# Nanobody design against an EthD domain-containing protein

The target is an EthD domain-containing protein from Chloroflexota.

Target sequence: MQKLVFVLQLRDDMGREEALRYWREAHGPIACKLPGLKKYVQDHATAALEGDLQFGGVAELWFDSREALESALASPEWRATLADVPNFAVLERSWGALVDEVAVV

Starting nanobody, numbered sequentially along the chain: QVQLQESGGGLVQAGGSLRLSCAGSGRTLSTFLMAWFRQAPGKEREFVSSIRMSSGSTVYRDSVKGRFTIARDNAANAVYLQMNSLKPEDTAVYYCAAISIKSVFAYWGQGTQVTVSS

The predicted pose of the binder on its target:
Amino acid sequence: MQKLVFVLQLRDDMGREEALRYWREAHGPIACKLPGLKKYVQDHATAALEGDLQFGGVAELWFDSREALESALASPEWRATLADVPNFAVLERSWGALVDEVAVV
Amino acid sequence: QVQLQESGGGLVQAGGSLRLSCAGSGRTLSTFLMAWFRQAPGKEREFVSSIRMSSGSTVYRDSVKGRFTIARDNAANAVYLQMNSLKPEDTAVYYCAAISIKSVFAYWGQGTQVTVSS
């Protein structure tokens, strides 16, 4: 499995609950259309361990292989997913990374 | 806007080598994921290799590992695909793509034909 992680910053001009509901209910189905996507998890941040919350949440996406992931990044479905992000988040202040998922326990 | 132009394709015998080039204009490629895809007649376009222009990190389709090498040249605003030990099944139109993980745009070249004779 190959994994993509995306840390999202929510829009400042939306209520937090409204943005998270949009992410779950409207954006989620769009992102689920990504070719080769095997698992999709949204981590909605609920509280900071210290200070104020610094982000809205984390998207975690799993693909069968590195080539499946790279093909998805080149797909029109990926562009459709990104095009929808401004409805709830600020793409320019969000970050993504390819990760190795290491189960320590 | 990014314009991409592939070159270096041609006819080669099995076991031979070719070097593909992809030159970018309009914008620097330095922040993009650059990738090569290929498409044989009647088949789906398939991923071949990619390189992150900022870090140099590479990914290869399993069937080309050890035979193909992707390389970047940020100063020349270009990427290259060195293809060694070519096989008839490598015959395809090869496309260069510039992909931003945060952009609604992906940019594609027009393709260059690679034909490997047995």
């Amino acid at each position: 499995m190959q994994k993509l992680v995306f840390v999202l910053q929510l829009r400042d001009d939306m209520g937090r609950e409204e943005a998270l509901r949009y992410w779950r209910e409207a954006h989620g189905p769009i992102a689920c259309k990504l070719p080769g996507l095997k698992k999709y998890v949204q981590d909605h941040a609920t509280a900071a361990l210290e200070g104020d919350l610094q982000f809205g949440g984390v998207a975690e996406l799993w693909f069968d292989s590195r080539e499946a992931l790279e093909s998805a990044l080149a797909s029109p479905e990926w562009r459709a997913t990104l095009a929808d992000v401004p409805n709830f988040a600020v793409l320019e202040r969000s970050w993504g990374a390819l990760v190795d998922e290491v189960a320590v326990v | 806007q990014v314009q991409l132009q592939e070159s270096g394709g041609g006819l080669v015998q099995a076991g031979g080598s070719l070097r593909l080039s992809c030159a970018g204009s309009g914008r620097t490629l330095s922040t993009f994921l650059m990738a090569w895809f290929r498409q044989a007649p009647g088949k789906e376009r398939e991923f071949v290799s990619s390189i992150r222009m900022s870090s140099g990190s590479t990914v290869y389709r399993d069937s080309v590992k050890g035979r193909f090498t992707i390389a970047r040249d940020n100063a020349a605003n270009a990427v290259y695909l060195q293809m060694n030990s070519l096989k008839p099944e490598d015959t395809a139109v090869y496309y260069c793509a510039a992909i931003s993980i945060k952009s609604v745009f992906a940019y594609w070249g027009q393709g260059t034909q690679v034909t490997v004779s047995s």

Every structure and every effect on binding described here comes from calculation rather than experiment.

## S100G/K102Y/A106N

The CDR3 substitutions S100G/K102Y/A106N are predicted to stabilize the complex greatly, and this design becomes the current lead. K102 lay against the target's L91 and hydrogen-bonded to its S94 backbone; Y102 instead meets target F6 and bonds to the G96 backbone. Target R79 gains hydrogen bonds from the G100 backbone and from N106, which also bonds to the target's A74 backbone. These additions plausibly outweigh the binder's lost I101 packing on target W78, though no single substitution can be credited.

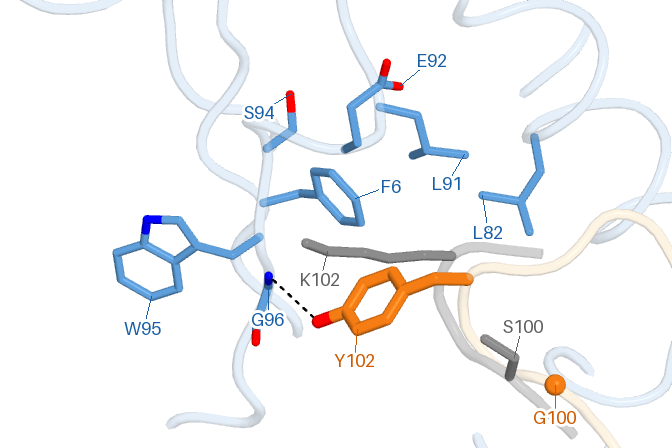
K102Y and S100G near target F6, L82, L91 and G96, with old side chains gray, new ones orange and target residues blue. Only one of the repeated predictions is pictured each time, with dashes for its possible hydrogen bonds; only those that persist from model to model count as bonds in the text.

## S103D/N106D

With S103D/N106D in CDR3, the nanobody is a poorer predicted binder than the current lead. D106 forms a salt bridge with the target's R79 but gives up the asparagine's hydrogen bond to the target's A74 backbone. Position 103 loses its backbone bond to R79. Aspartate's side chain cannot donate a hydrogen bond as asparagine's does, and the new charge pairing apparently fails to cover the losses.

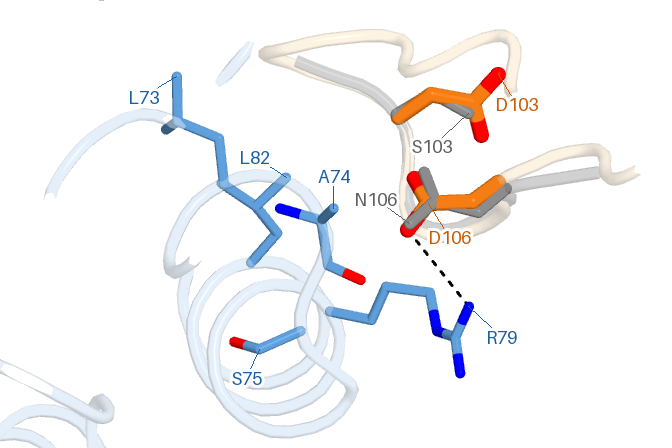
N106D and S103D near target A74, R79 and L82.

## I99T/I101L/F105H

I99T/I101L/F105H, all in CDR3, is strongly disfavored by the calculation. No reliable pose emerges, so the new contacts are unknown. In the current lead, I99 and I101 both rest on the target's helical L73, and I99 also covers A74. A smaller, polar threonine may suit that nonpolar patch poorly, but the three effects cannot be separated.

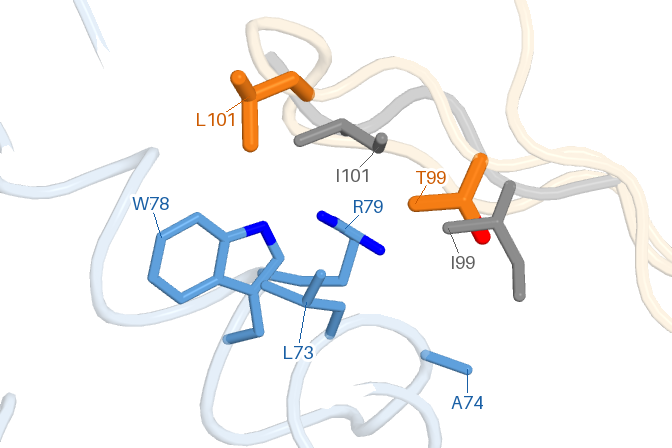
I101L and I99T near target L73, A74, W78 and R79.

## S103E

On its own, S103E is predicted to diminish binding sharply. The serine's backbone bond to target R79 disappears, and the glutamate only grazes target L82. Elsewhere, the binder's L33 shifts from target L73 to E70, F37 leaves target S71, and V104 leaves L82. These scattered changes suggest that a longer, charged side chain here disturbs how the nanobody sits.

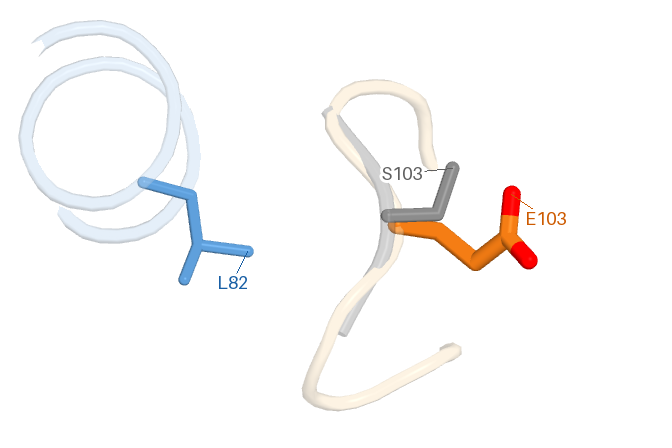
S103E beside target L82.

## I99S

I99S is predicted to be very harmful, and the complex can no longer be modelled with confidence. This substitution isolates position 99, where isoleucine covers the target's L73 and A74. Serine offers little nonpolar surface, so the likely cause is the loss of a hydrophobic anchor, which could also explain the earlier result with threonine.

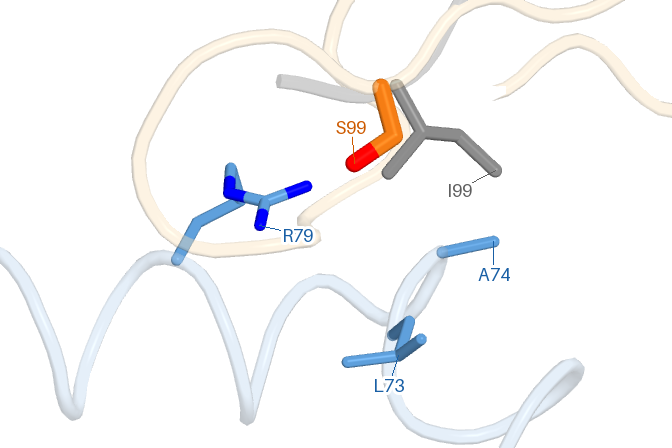
I99S laid onto the earlier design's pose, near target L73, A74 and R79.

## S50K/S57W/I101Y

Combining S50K/S57W in CDR2 with I101Y in CDR3 gives a much poorer predicted binder, with no dependable pose. In the current lead, S50 hydrogen-bonds to target E70, S57 skims target R66, and I101 sits by target L73 and W78. All three replacements are larger, so crowding is possible, but there are no modelled contacts to confirm it.

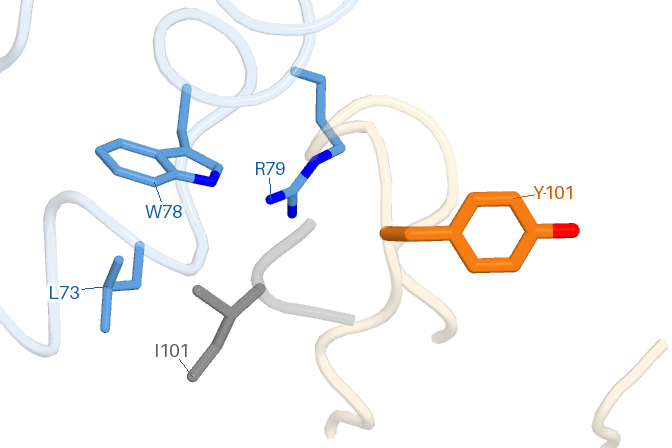
I101Y laid onto the earlier design's pose, near target L73, W78 and R79.

## S50T/Y102F/N106S

S50T/Y102F/N106S is predicted to destabilize the complex severely. T50 keeps the hydrogen bond to target E70 and adds packing there. F102 still meets target F6 but, lacking tyrosine's hydroxyl, makes no bond to the G96 backbone. The shorter S106 loses the bonds to target A74 and R79, and the binder's I99 slips off target L73. The CDR3 losses seem the likeliest cause.

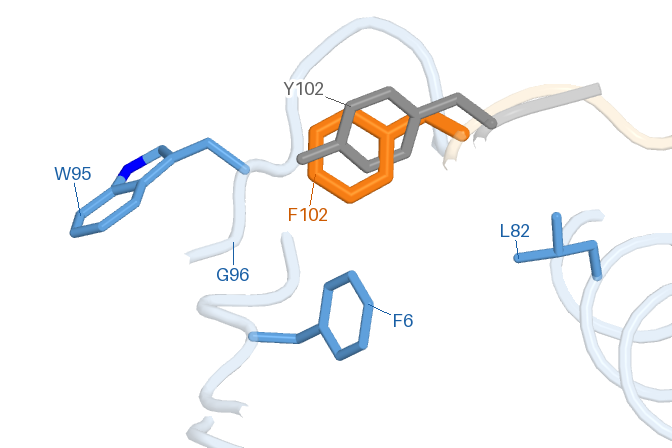
Y102F near target F6, L82, W95 and G96.

## F105E

The CDR3 substitution F105E is predicted to boost binding and is carried forward in the current lead. Both side chains make only marginal contact with target R79. The binder's D62 gains a backbone hydrogen bond to target E67, while S103 loses its own to R79. These contacts do not clearly explain the gain. An acid may suit the arginine's surroundings better than an aromatic ring does, although no salt bridge appears.

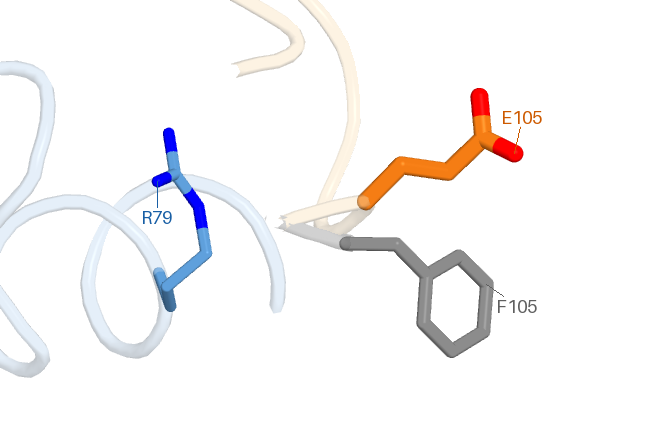
F105E beside target R79.

## V59Y/S103D

The pair V59Y/S103D is heavily disfavored by the calculation. In CDR2, V59 touches the target's R66 and E70, whereas Y59 retains only R66. The binder also loses the R52 salt bridge to E70, the D62 bond to target E67 and the L33 contact with target L73. D103 merely brushes target L82. Either the bulky ring or another acid at 103 could be unseating the binder.

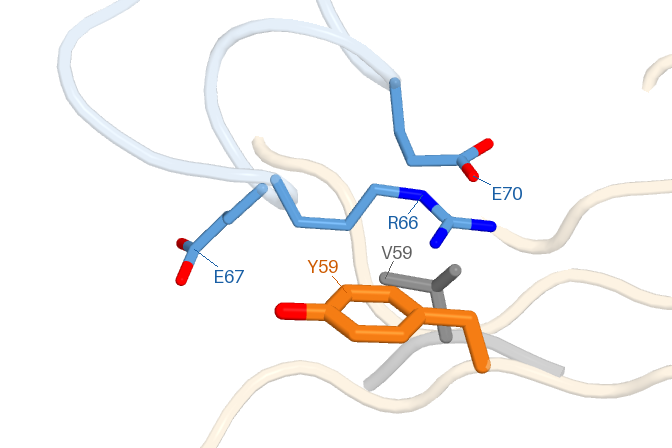
V59Y near target R66, E67 and E70.

## L29I/M53R

L29I in CDR1 together with M53R in CDR2 yields a better predicted binder, which takes over as the current lead. Neither position touches the target consistently before or after, so contacts do not account for the improvement. An indirect effect on loop shape or charge is conceivable.

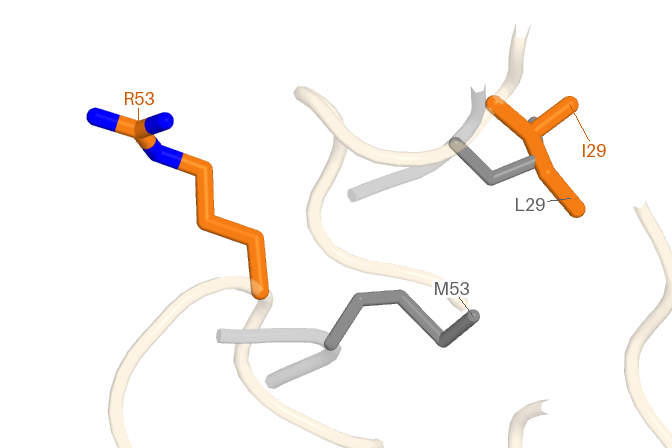
L29I and M53R, with no target residue close enough to be drawn.

## I101L/Y102L/S103T

Changing CDR3 by I101L/Y102L/S103T is predicted to diminish binding greatly. L101 keeps the backbone bond to target W78 and adds packing on L73, while T103 barely reaches the target. Y102, which in the current lead lies against both target F6 and W95 and bonds to G96, becomes a leucine that retains only F6. The binder's I99 and W108 also lose target L73 and A74, respectively. Losing the tyrosine's ring and hydroxyl probably contributes.

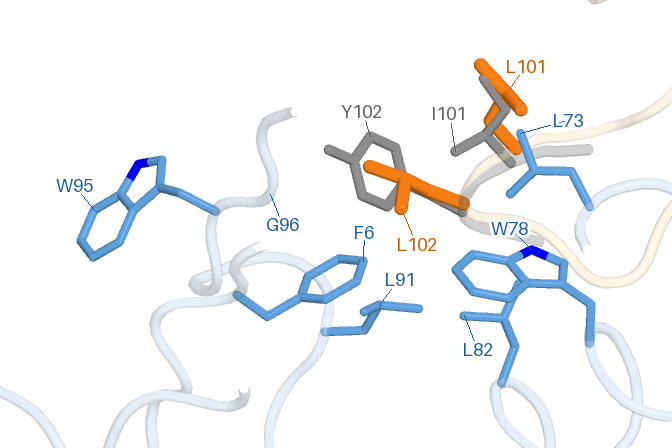
Y102L and I101L near target F6, L73, W78, W95 and G96.

## R52W

R52W in CDR2 is predicted to be harmless but no real help, so the current lead stands. R52 forms a salt bridge with target E70 while lying near the like-charged R66. Tryptophan removes both interactions, hydrogen-bonds to E70 and packs against target E70, L73 and L98. The gains and losses appear to cancel.

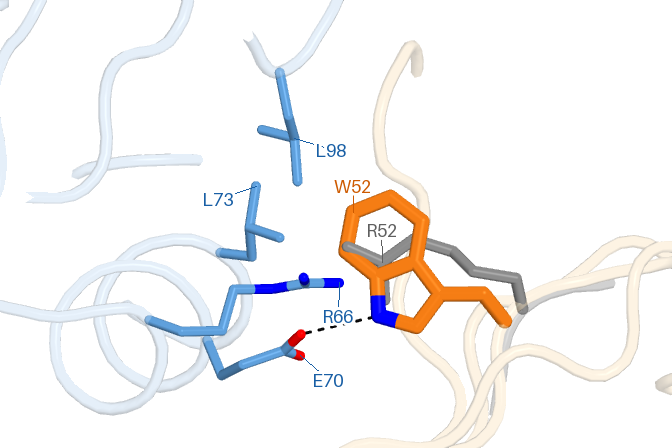
R52W near target R66, E70, L73 and L98.

## I101V/N106D

I101V/N106D is predicted to destabilize the complex. V101 preserves the backbone bond to target W78, and D106 again trades the bond to target A74 for a salt bridge with R79. The binder's G100 loses its bond to R79, and I99 loses target L73. As before, pairing with the arginine does not seem to compensate for a looser CDR3.

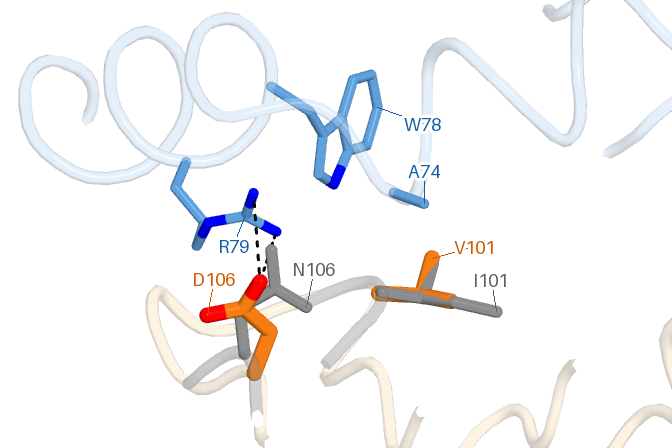
N106D and I101V near target A74, W78 and R79.

## Y102K/E105N

Y102K/E105N makes a far poorer predicted binder. The restored lysine touches target F6 and returns to L91 and the S94 backbone, abandoning W95 and G96. N105, like the glutamate, hardly contacts target R79. The result supports a preference for tyrosine at 102, although removing the charge at 105 may share responsibility.

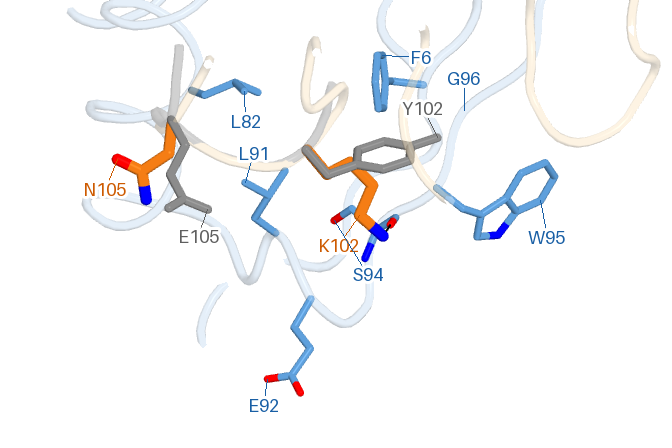
Y102K and E105N near target F6, L91, S94, W95 and G96.

## R52Y

With R52Y, predicted binding is essentially unchanged, and the current lead keeps its arginine. Tyrosine replaces the salt bridge to target E70 with a hydrogen bond and packing, and avoids the like charge of target R66. Taken with the tryptophan result, this suggests that position 52 can engage E70 without a positive charge.

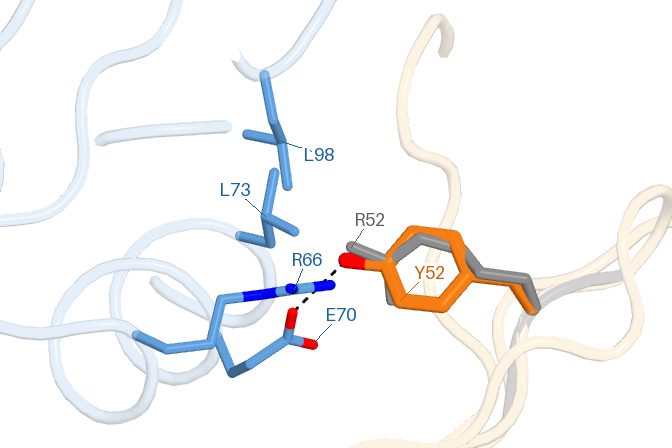
R52Y near target R66, E70, L73 and L98.

## I99Y/S103W

The calculation strongly disfavors I99Y/S103W and finds no trustworthy pose. I99 fits against the target's L73 and A74, while S103 lies at the edge of target R79 and L82. Large rings may not fit in these places, although neither substitution is tested alone.

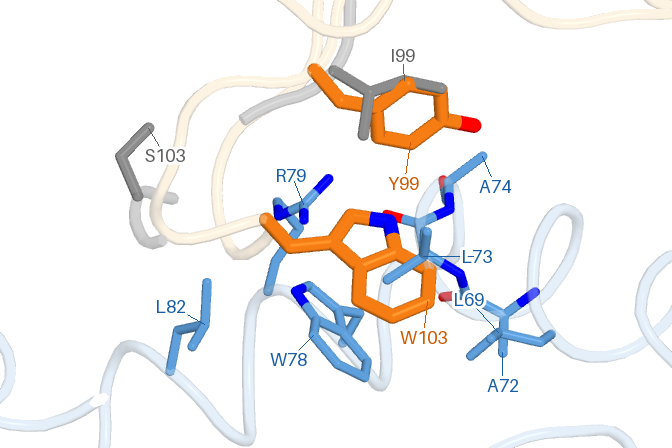
S103W and I99Y laid onto the earlier design's pose, near target L73, A74, W78, R79 and L82.

## I101K/N106T

I101K/N106T is predicted to be highly harmful. K101 has no stable target contact, and T106 loses the bond to target A74 and most contact with R79. The binder's Y102 and S103 now bond to target W78, with S103 also reaching the L73 backbone. Meanwhile, the binder's L33 and I99 leave L73, and G100 releases R79. The loop appears to rearrange, making new hydrogen bonds at the expense of nonpolar packing.

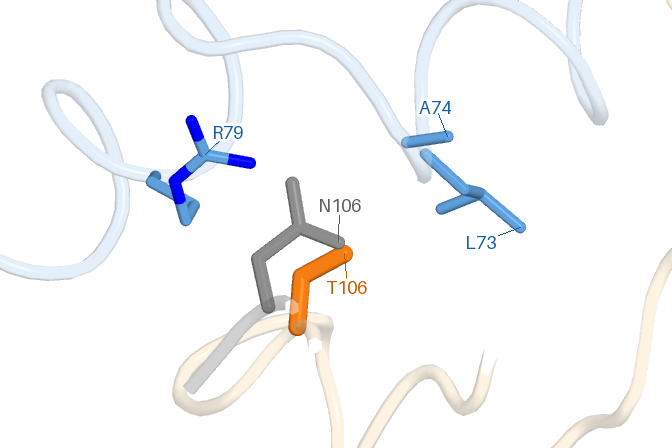
N106T near target L73, A74 and R79.

## L33R

In CDR1, L33R is predicted to diminish binding. Leucine rests on target L73, whereas arginine pairs with target E70 and comes close to the positive R66. The binder's R52 loses its own bridge to E70, so one salt bridge seems merely to replace another. New contacts from the binder's I101 to L73 and N106 to target R79 are evidently not enough to compensate.

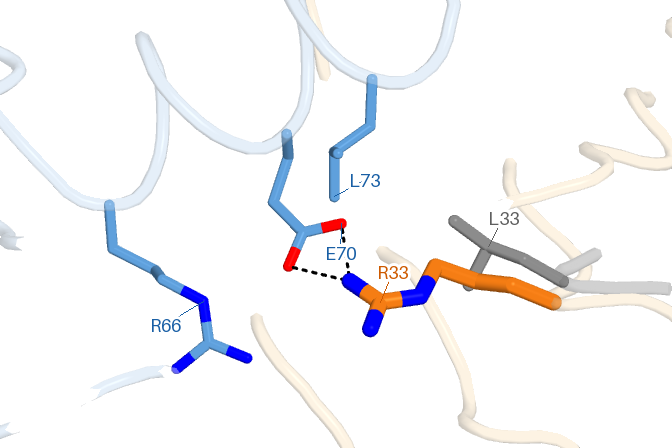
L33R near target R66, E70 and L73.

## I101H/N106Y

I101H/N106Y is predicted to destabilize the complex greatly, leaving its pose uncertain. In the current lead, I101 bonds through its backbone to target W78, and N106 links target A74 and R79. Bulky rings may disrupt this arrangement, but which one matters is unknown.

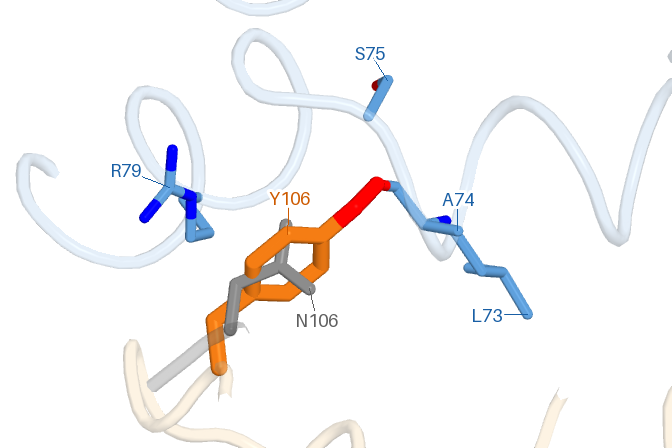
N106Y near target L73, A74, S75 and R79.

## The best design and what the target wants

The best design carries L29I/M53R/S100G/K102Y/F105E/A106N. It is a far better predicted binder than the starting nanobody, and its interface is modelled with confidence.

Final sequence: QVQLQESGGGLVQAGGSLRLSCAGSGRTISTFLMAWFRQAPGKEREFVSSIRRSSGSTVYRDSVKGRFTIARDNAANAVYLQMNSLKPEDTAVYYCAAIGIYSVENYWGQGTQVTVSS

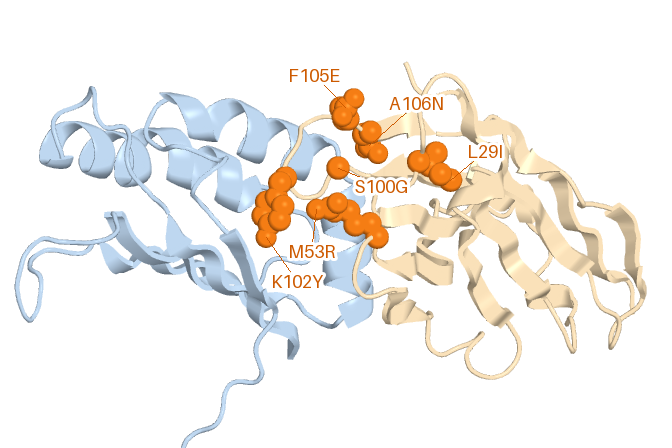
The whole final complex, with the target pale blue, the binder pale orange and side chains that differ from the start as orange spheres.

The predictions favor nonpolar cover for the target's L73 and A74, supplied by the binder's L33, F37, I99 and W108, with V104 on target L82 and A83. The case for isoleucine at 99 is especially direct. In CDR3, they favor tyrosine at 102 to meet target F6, W95 and G96, asparagine at 106 to bridge target A74 and R79, and G100 and I101 bonding through their backbones to R79 and W78. These preferences all rest on combined substitutions.

The target's acidic E67 and E70 are met by the binder's R61, S50 and R52, with F47 and V59 packing alongside. Position 52 accepts arginine, tryptophan or tyrosine about equally. Glutamate is favored over phenylalanine at 105, as is the I29/R53 pair over the original residues, for reasons the contacts leave open.

The predictions argue against small polar residues at 99, arginine at 33 and anything larger than serine at 103, particularly an acid. They also discourage replacing I101, Y102 or N106, or adding a salt bridge at the cost of existing packing and backbone hydrogen bonds.